Student: The target is a TF-B3 domain-containing protein from Citrus, possibly just one domain of it: MPERFKNKIEEMGGSKVVRVIQKQLFWCDTTNQNNRLSIPFKQIENNFLEPEEKQWVVDREKPMENVKLIEPCLNKVTEVTLKKWKMSSTTLNLITTWHKEVLCNAANQLQIGSTVQLYAFRLAHNNNELCFALVNLDLVN

The starting antibody Fv, with heavy (HC) and light (LC) variable domains, is: VH: EVQLQQSGPELVKPGASVKISCKASGYTFTYSSLHWVKQSHGKSLEWVGYTDLEDGSTGYNQKFKSKATLTLDNSSRTAYMELRSLTSEDSAVYYCVRMIETRRGRITFYWGQGTTLTVSS VL: DIKMTQSPSSMYASLGERVTITCKASQGIKNLLSWFQQKPGKSPKTLIYRADYLEDGVPSRFSGSGSGQDYSLTISSLEYEDMGIYYCLQLYSDPLTFGAGTKLELK

Here is the predicted structure of the unmutated complex.
């Protein structure tokens, strides 16, 4: 994780940082209609959900709304919705605001083929709130 | 090797519906989506929509959203496009097209053989 | 929707001639553009991806170039089998949109 992201997470009071996934963005991650970042279960590197959250999102297939995400540019924190999709394979997905607030934010420099890392962390002072940070490894400057 | 096999030609009457199939074969070691394209008068190409072969999600060109329904049968790896309330303007060749994306951002397309739809009284 | 303006709509060219076909997008598409060739009676075939990468098995006389809104496909020395219709496609934004096509005919 880049030092700038560690500092931002620390400033927010964040802890328990784990890498969820490293992946390239595919075309379906970039479309307005799909409006999601796909997190395939088979590619998840570390468990990042607490038992109650896993029951809600994974077992009961309910959305976890208003999850904070630190954008690649660091200048913006947006809220995303975490939701499970079960189709031909099982995925967790960041939806609702993904395309407009994250992908289309030019400061993030996201496009098809960008290599990104998604991190999860906790805000202990705020009831152990789940948060994300998205790193664009191809970001210039 | 990636291969796409579409269902055969269709001759239908106005007002009917038709369901065109596209079976995707070959190994799936890469991320892929399946797209549908309408070719009118042997030239004009229009994107109808897609099905993500990994999670089954779909998207539509708004122009076709009231005309087409895209579905996927996971067990057979067969995608379907249903066209409803057919008119002569729906007469065309319809292609299924597999978009394949690799780790280094290579994006390529494999086209099915096409399905000719003729809507005639 | 991103409009793709492809030029010319048709052309005649001699064997061995250098041929250039252009596509202009109504906004920048960050090189997310593919070129296709459709020979008579056949399905389209990919020639170029991401504006300037040659697809495997495509002859080296084909090349792509461009950036932003302006893109070109070039055939350095036209051959008989190059007759057909050529299309560009942007995949930067949904809906995906094609150029109107360029019919290439031999003199």
């Amino acid at each position: 994780m880049p030092e700038r992201f560690k500092n931002k997470i620390e400033e927010m009071g964040g802890s328990k940082v784990v890498r969820v996934i490293q992946k390239q963005l595919f075309w379906c991650d970039t479309t307005n209609q799909n409006n999601r970042l796909s997190i395939p279960f088979k590619q998840i590197e570390n468990n990042f959900l607490e038992p109650e959250e896993k029951q809600w999102v994974v077992d009961r297939e309910k959305p976890m709304e208003n999850v904070k995400l630190i954008e690649p540019c660091l200048n913006k924190v947006t809220e995303v919705t975490l939701k499970k999709w079960k189709m031909s394979s099982t995925t967790l997905n960041l939806i609702t605001t993904w395309h407009k607030e994250v992908l289309c934010n030019a400061a993030n420099q996201l496009q098809i083929g960008s290599t990104v890392q998604l991190y999860a962390f906790r805000l202990a002072h705020n009831n152990n709130e789940l948060c994300f940070a998205l790193v664009n490894l191809d970001l210039v400057n | 090797e990636v291969q796409l096999q579409q269902s055969g030609p269709e001759l239908v009457k106005p007002g009917a519906s038709v369901k065109i199939s596209c079976k995707a074969s070959g190994y799936t070691f890469t991320y892929s989506s399946l797209h549908w394209v309408k070719q009118s008068h042997g030239k004009s190409l229009e994107w109808v929509g897609y099905t993500d072969l990994e999670d089954g999600s779909t998207g539509y060109n708004q122009k076709f959203k009231s005309k087409a329904t895209l579905t996927l049968d996971n067990s057979s790896r067969t995608a379907y496009m249903e066209l409803r309330s057919l008119t002569s303007e729906d007469s065309a060749v319809y292609y299924c097209v597999r978009m394949i994306e690799t780790r280094r951002g290579r994006i390529t397309f494999y086209w099915g053989q096409g399905t000719t739809l003729t809507v005639s009284s | 929707d991103i409009k793709m303006t492809q030029s010319p709509s048709s052309m005649y060219a001699s064997l061995g001639e250098r041929v250039t076909i252009t596509c202009k997008a109504s906004q920048g598409i960050k090189n997310l553009l593919s070129w296709f060739q459709q020979k008579p009676g056949k399905s389209p075939k990919t020639l170029i991806y991401r504006a300037d990468y040659l697809e495997d098995g495509v002859p080296s006389r084909f090349s792509g170039s461009g950036s932003g809104q302006d893109y070109s496909l070039t055939i350095s020395s036209l051959e008989y089998e190059d007759m057909g219709i050529y299309y560009c496609l942007q995949l930067y934004s949904d809906p995906l949109t094609f150029g109107a096509g360029t019919k290439l005919e031999l003199k």

Tutor: Every structure and every effect on binding here is computed, not measured.

Student: Numbering each chain sequentially, what does LC aspartate 94 to serine do?

Tutor: It ranks far worse than the starting design. In CDR-L3, Asp94 rests against target Thr31 and hydrogen-bonds to Gln33 and the backbone of Asn32 and Gln33. With serine, the complex cannot be modelled reliably. A shorter, uncharged side chain probably fails to hold this target loop.

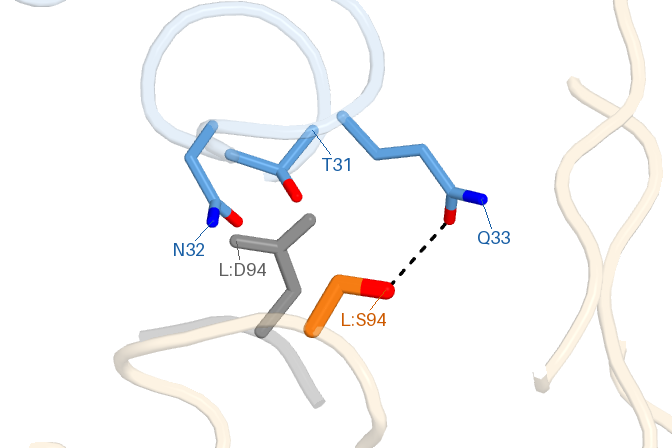
LC aspartate 94 to serine beside target Thr31, Asn32 and Gln33, with the old side chain gray, the new one orange and target residues blue. In every panel, a dashed line is a polar contact in that particular model; the text goes by what most predictions agree on, which may be fewer bonds.

Student: What about HC isoleucine 107 to threonine?

Tutor: The predicted effect is strongly negative. Ile107, in CDR-H3, makes a hydrophobic contact with target Ile112, and the variant has no dependable placement. Threonine keeps the branching but is smaller and polar, which plausibly suits that neighbor poorly.

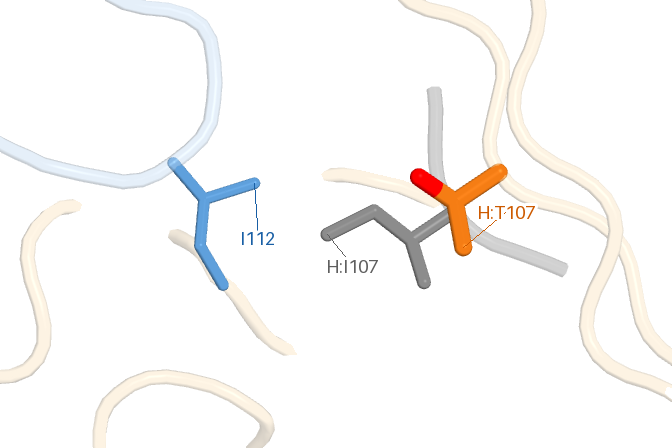
HC isoleucine 107 to threonine, with target Ile112.

Student: And HC tyrosine 31 to glutamate?

Tutor: It is predicted to be harmless, with no real gain. Tyr31, in CDR-H1, lies against target Phe26 and Cys28 and hydrogen-bonds to Arg36. Glutamate keeps only the Phe26 contact, and some packing elsewhere goes too, so the tyrosine's other interactions look dispensable. The starting design remains the running best.

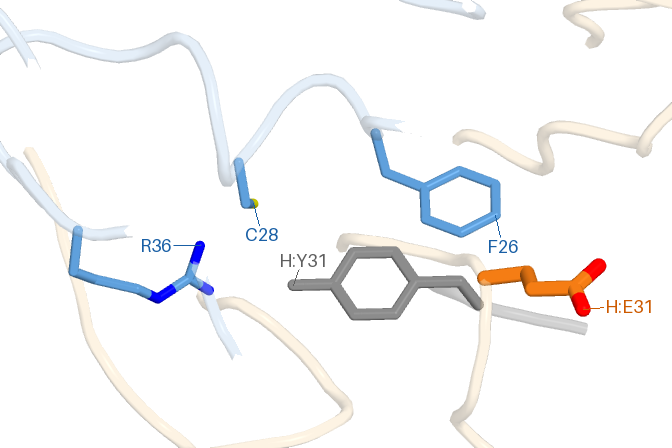
HC tyrosine 31 to glutamate, with target Phe26, Cys28 and Arg36.

Student: How does HC histidine 35 to valine fare?

Tutor: The calculation disfavors it. His35, in CDR-H1, helps surround target Trp27, along with HC Trp47, Tyr50 and Met99 and LC Leu91 and Leu96. Valine gives no trustworthy arrangement, perhaps because it leaves a gap in the pocket around that large ring.

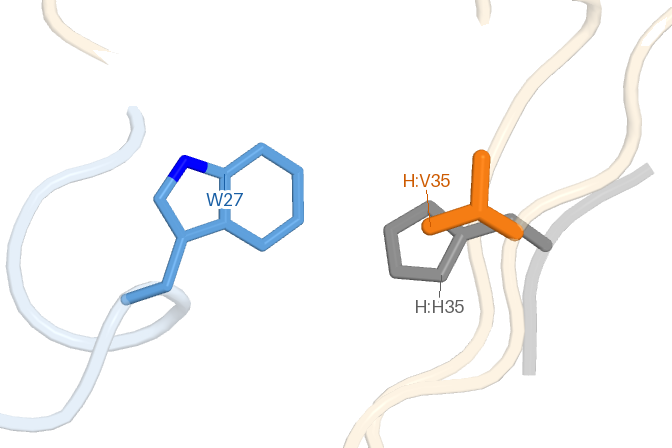
HC histidine 35 to valine, with target Trp27.

Student: What happens with HC tyrosine 31 to glycine?

Tutor: This variant ranks better and becomes the running best. Glycine gives up the contacts with target Cys28 and Arg36 and only grazes Phe26. HC Leu53 also loses a backbone hydrogen bond to target Ser88. Lost contacts do not explain a gain, though removing the bulky ring may let the loop settle more comfortably.

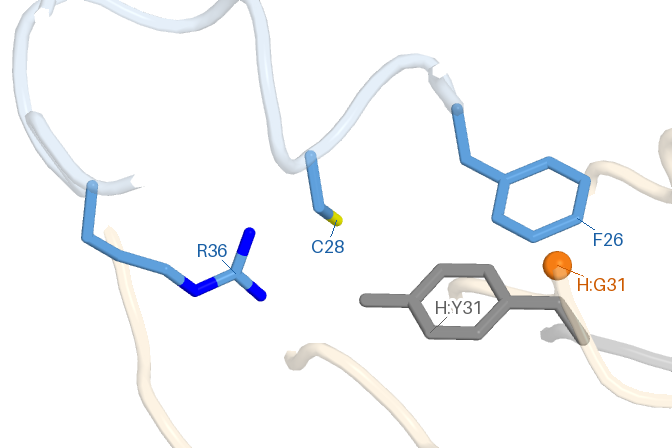
HC tyrosine 31 to glycine, with target Phe26, Cys28 and Arg36.

Student: With Gly31 in place, what about HC isoleucine 107 to leucine?

Tutor: That is predicted to be harmful. Ile107 now only brushes target Ile112, as does leucine, so the contacts offer little explanation. Since both threonine and leucine lose ground, isoleucine's particular shape and hydrophobicity may matter together, possibly in supporting CDR-H3.

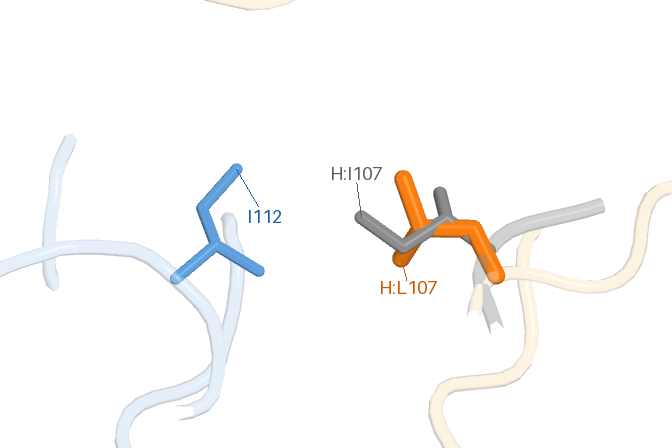
HC isoleucine 107 to leucine, with target Ile112.

Student: And HC glutamate 54 to leucine?

Tutor: It ranks about level with the running best and is not kept. In CDR-H2, Glu54 touches target Pro40 and uses its backbone to hydrogen-bond to Ser88 and Ser89. Leucine retains the Pro40 contact and the Ser89 bond. In this arrangement, the charge seems to contribute little.

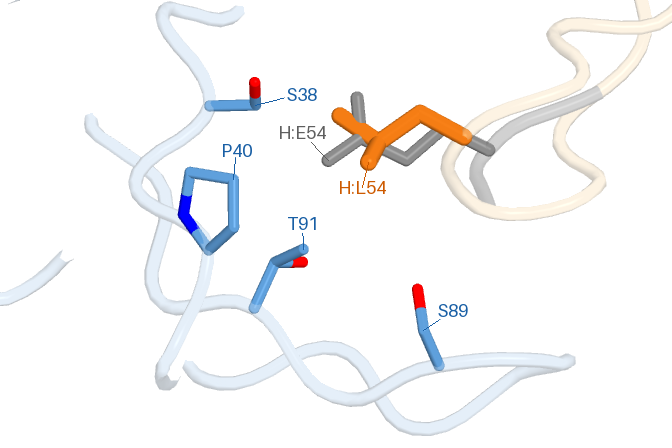
HC glutamate 54 to leucine, with target Ser38, Pro40, Ser89 and Thr91.

Student: What does HC serine 33 to arginine do?

Tutor: It is heavily disfavored by the calculation. Ser33, in CDR-H1, just skims target Trp27 and Cys28, and with arginine no convincing complex emerges. There is probably too little room for a long side chain, and its positive charge would be near target Arg36.

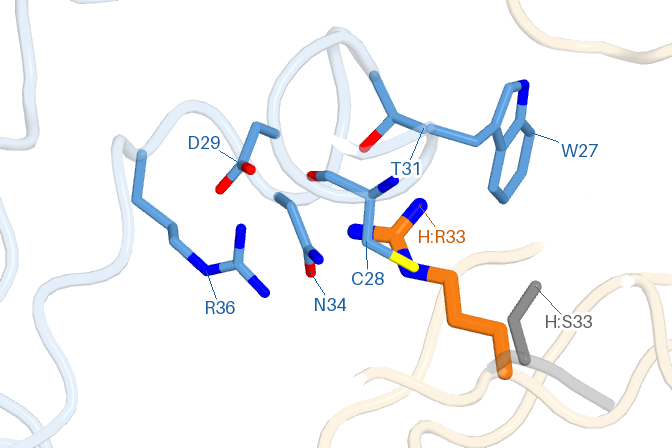
HC serine 33 to arginine, laid onto the earlier design's pose, with target Trp27, Cys28, Asn34 and Arg36.

Student: What if HC tyrosine 50 to leucine comes with HC arginine 103 to tyrosine?

Tutor: Together they rank far worse. Tyr50, in CDR-H2, lies against target Trp27, Cys28 and Asn34 and hydrogen-bonds to Thr31 and Asn34, while Arg103, in CDR-H3, scarcely reaches Gln24. The variant cannot be placed with confidence. Losing Tyr50's ring and hydroxyl is the likelier cause, but neither edit is tested alone.

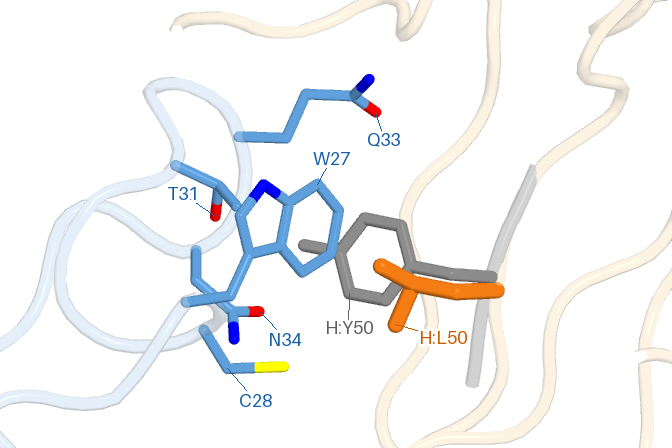
HC tyrosine 50 to leucine, laid onto the earlier design's pose, with target Trp27, Cys28, Thr31 and Asn34.

Student: How about HC aspartate 55 to threonine?

Tutor: The predicted effect is positive, and Thr55 joins Gly31 in the running best. This CDR-H2 position trades a salt bridge with target Arg36 for packing against Trp85, which suits threonine's methyl group. Its neighbors adjust: HC Asp52 and Tyr50 gain hydrogen bonds to target Asn34, while HC Glu54 leaves Ser88 and Ser89 and pairs with Arg36. The benefit may come from this whole rearrangement.

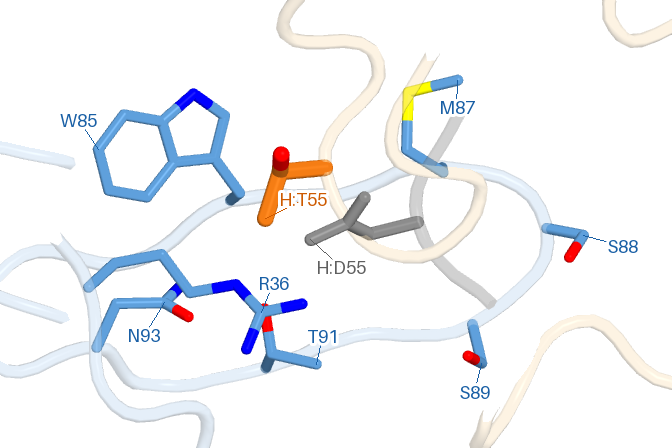
HC aspartate 55 to threonine, with target Arg36, Trp85, Met87 and Ser88.

Student: From there, what about HC glutamate 54 to arginine?

Tutor: It ranks worse. Glu54 now has that salt bridge to target Arg36 and a hydrogen bond to Ser38. Arginine loses both and returns to Pro40, Ser88 and Ser89, while HC Tyr50 and Asp52 lose their packing with Asn34. Reversing the charge beside Arg36 is a plausible cause. The neutral result for leucine comes from a design that still has Asp55 to pair with that arginine.

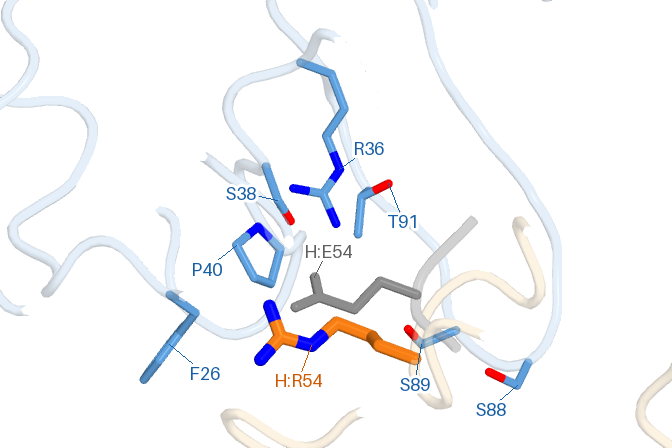
HC glutamate 54 to arginine, with target Arg36, Ser38, Pro40, Ser88 and Ser89.

Student: And HC glutamate 101 to arginine?

Tutor: This is predicted to be very harmful. Glu101, in CDR-H3, sits against target Phe26 and Trp27 and hydrogen-bonds to the Trp27 backbone. The variant's position on the target is left uncertain. Arginine is longer and cannot accept a hydrogen bond as glutamate does, so size, charge or both may be responsible.

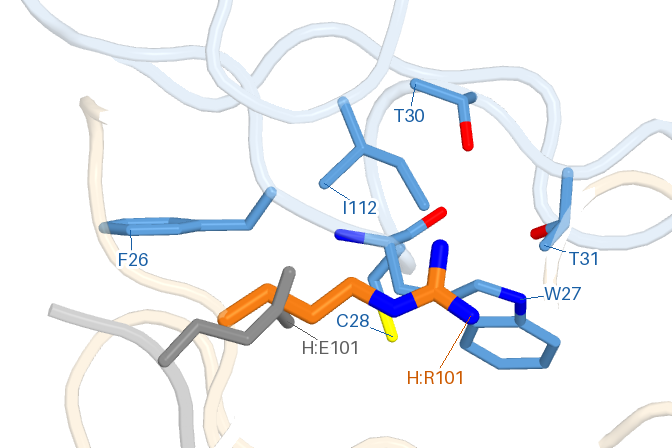
HC glutamate 101 to arginine, laid onto the earlier design's pose, with target Phe26, Trp27 and Cys28.

Student: What comes of HC threonine 55 to valine plus LC leucine 32 to tyrosine?

Tutor: The calculation disfavors the pair. Valine keeps the contact with target Trp85 and also touches Arg36. Tyrosine, in CDR-L1, keeps leucine's contact with target Ile112 and adds a hydrogen bond to its backbone. However, LC Arg50 loses its own bond to that backbone, and HC Tyr50 loses contacts with Asn34 while gaining a bond to Thr31. Those losses may outweigh the additions, though the cost cannot be assigned to either edit.

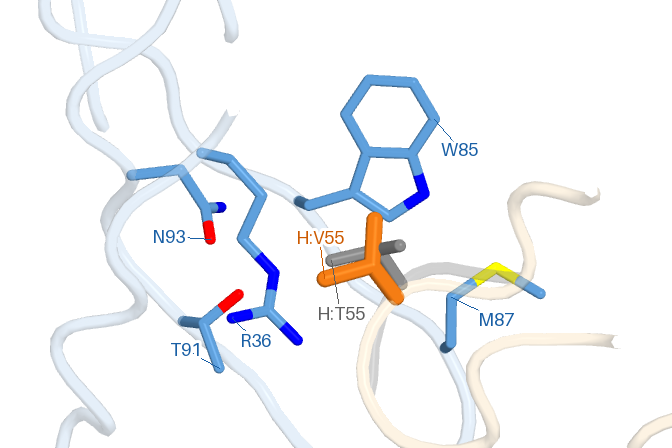
HC threonine 55 to valine, with target Arg36, Trp85 and Met87.

Student: What about HC arginine 104 to lysine with LC serine 93 to glycine?

Tutor: This pair is predicted to be helpful, and both edits enter the running best. Position 104, in CDR-H3, only brushes target Gln24 with either side chain, and position 93, in CDR-L3, makes no lasting target contact before or after. HC Tyr50 even loses its contact with target Cys28. The contacts leave the gain unexplained, and neither edit can take sole credit.

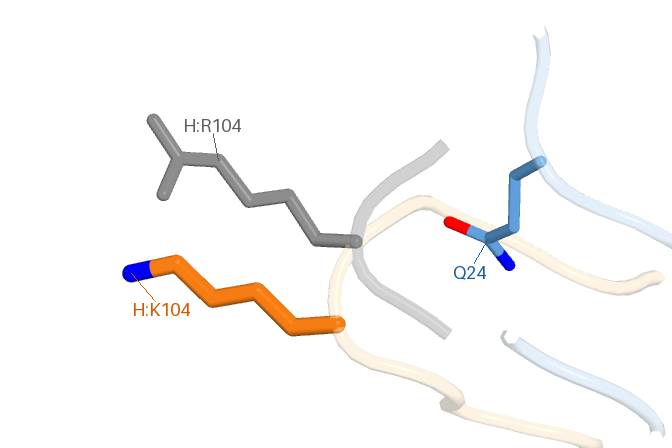
HC arginine 104 to lysine, with target Gln24.

Student: And HC glycine 31 to asparagine?

Tutor: It ranks better, so Asn31 is carried forward. Where glycine hardly meets target Phe26, asparagine rests against it and hydrogen-bonds to the Gln24 backbone. HC Ser33 and Met99 also close in on Phe26, and Lys104 on Gln24, although Glu101 lets go of Trp27. A compact amide seems to add useful contact without the length of glutamate or the bulk of tyrosine.

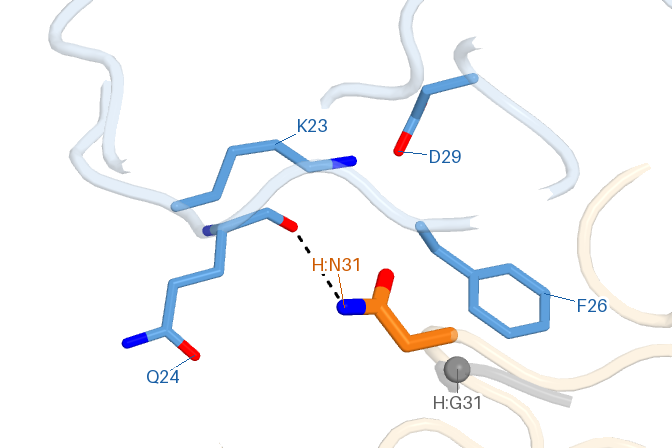
HC glycine 31 to asparagine, with target Lys23, Gln24, Phe26 and Asp29.

Student: Which design is best overall?

Tutor: That one, which ranks far better than the start and has a confidently predicted interface. It carries HC Asn31, Thr55 and Lys104 and LC Gly93: VH: EVQLQQSGPELVKPGASVKISCKASGYTFTNSSLHWVKQSHGKSLEWVGYTDLETGSTGYNQKFKSKATLTLDNSSRTAYMELRSLTSEDSAVYYCVRMIETRKGRITFYWGQGTTLTVSS VL: DIKMTQSPSSMYASLGERVTITCKASQGIKNLLSWFQQKPGKSPKTLIYRADYLEDGVPSRFSGSGSGQDYSLTISSLEYEDMGIYYCLQLYGDPLTFGAGTKLELK

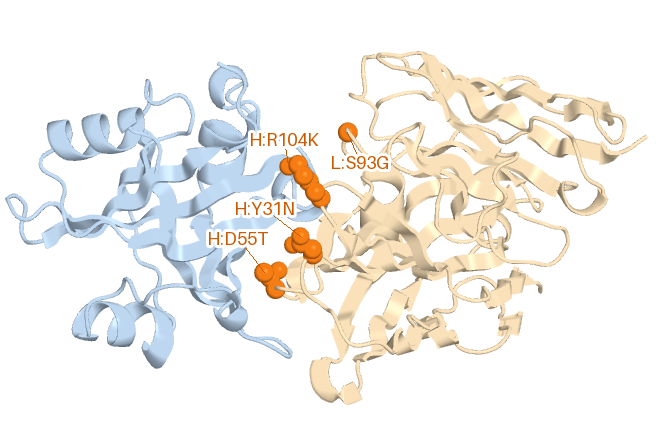
The whole final complex, with the target pale blue, the binder pale orange and the side chains that differ from the start as orange spheres.

Student: So what does this target want from a binder?

Tutor: The predictions favor an aromatic and hydrophobic pocket for target Trp27, built from HC His35, Trp47, Tyr50 and Met99 and LC Leu91 and Leu96. Beside target Phe26, they favor a compact amide at HC 31, a small residue at HC 33 and glutamate at HC 101.

Around that core, target Gln33 is served by LC Asp94, Asn34 by HC Tyr50 and Asp52, and Arg36 by the acidic HC Asp52 and Glu54, leaving HC Thr55 to meet Trp85. Target Ile112 takes the hydrophobic HC Ile107 and LC Leu32, with LC Arg50 bonding to its backbone. In the final model, HC Lys104 also reaches target Gly113 and Thr115 and forms a salt bridge with Asp138, though its separate contribution is unknown.

The predictions argue against arginine at HC 33, 54 or 101, against shrinking HC His35 or LC Asp94, and against replacing HC Ile107, even with its isomer leucine.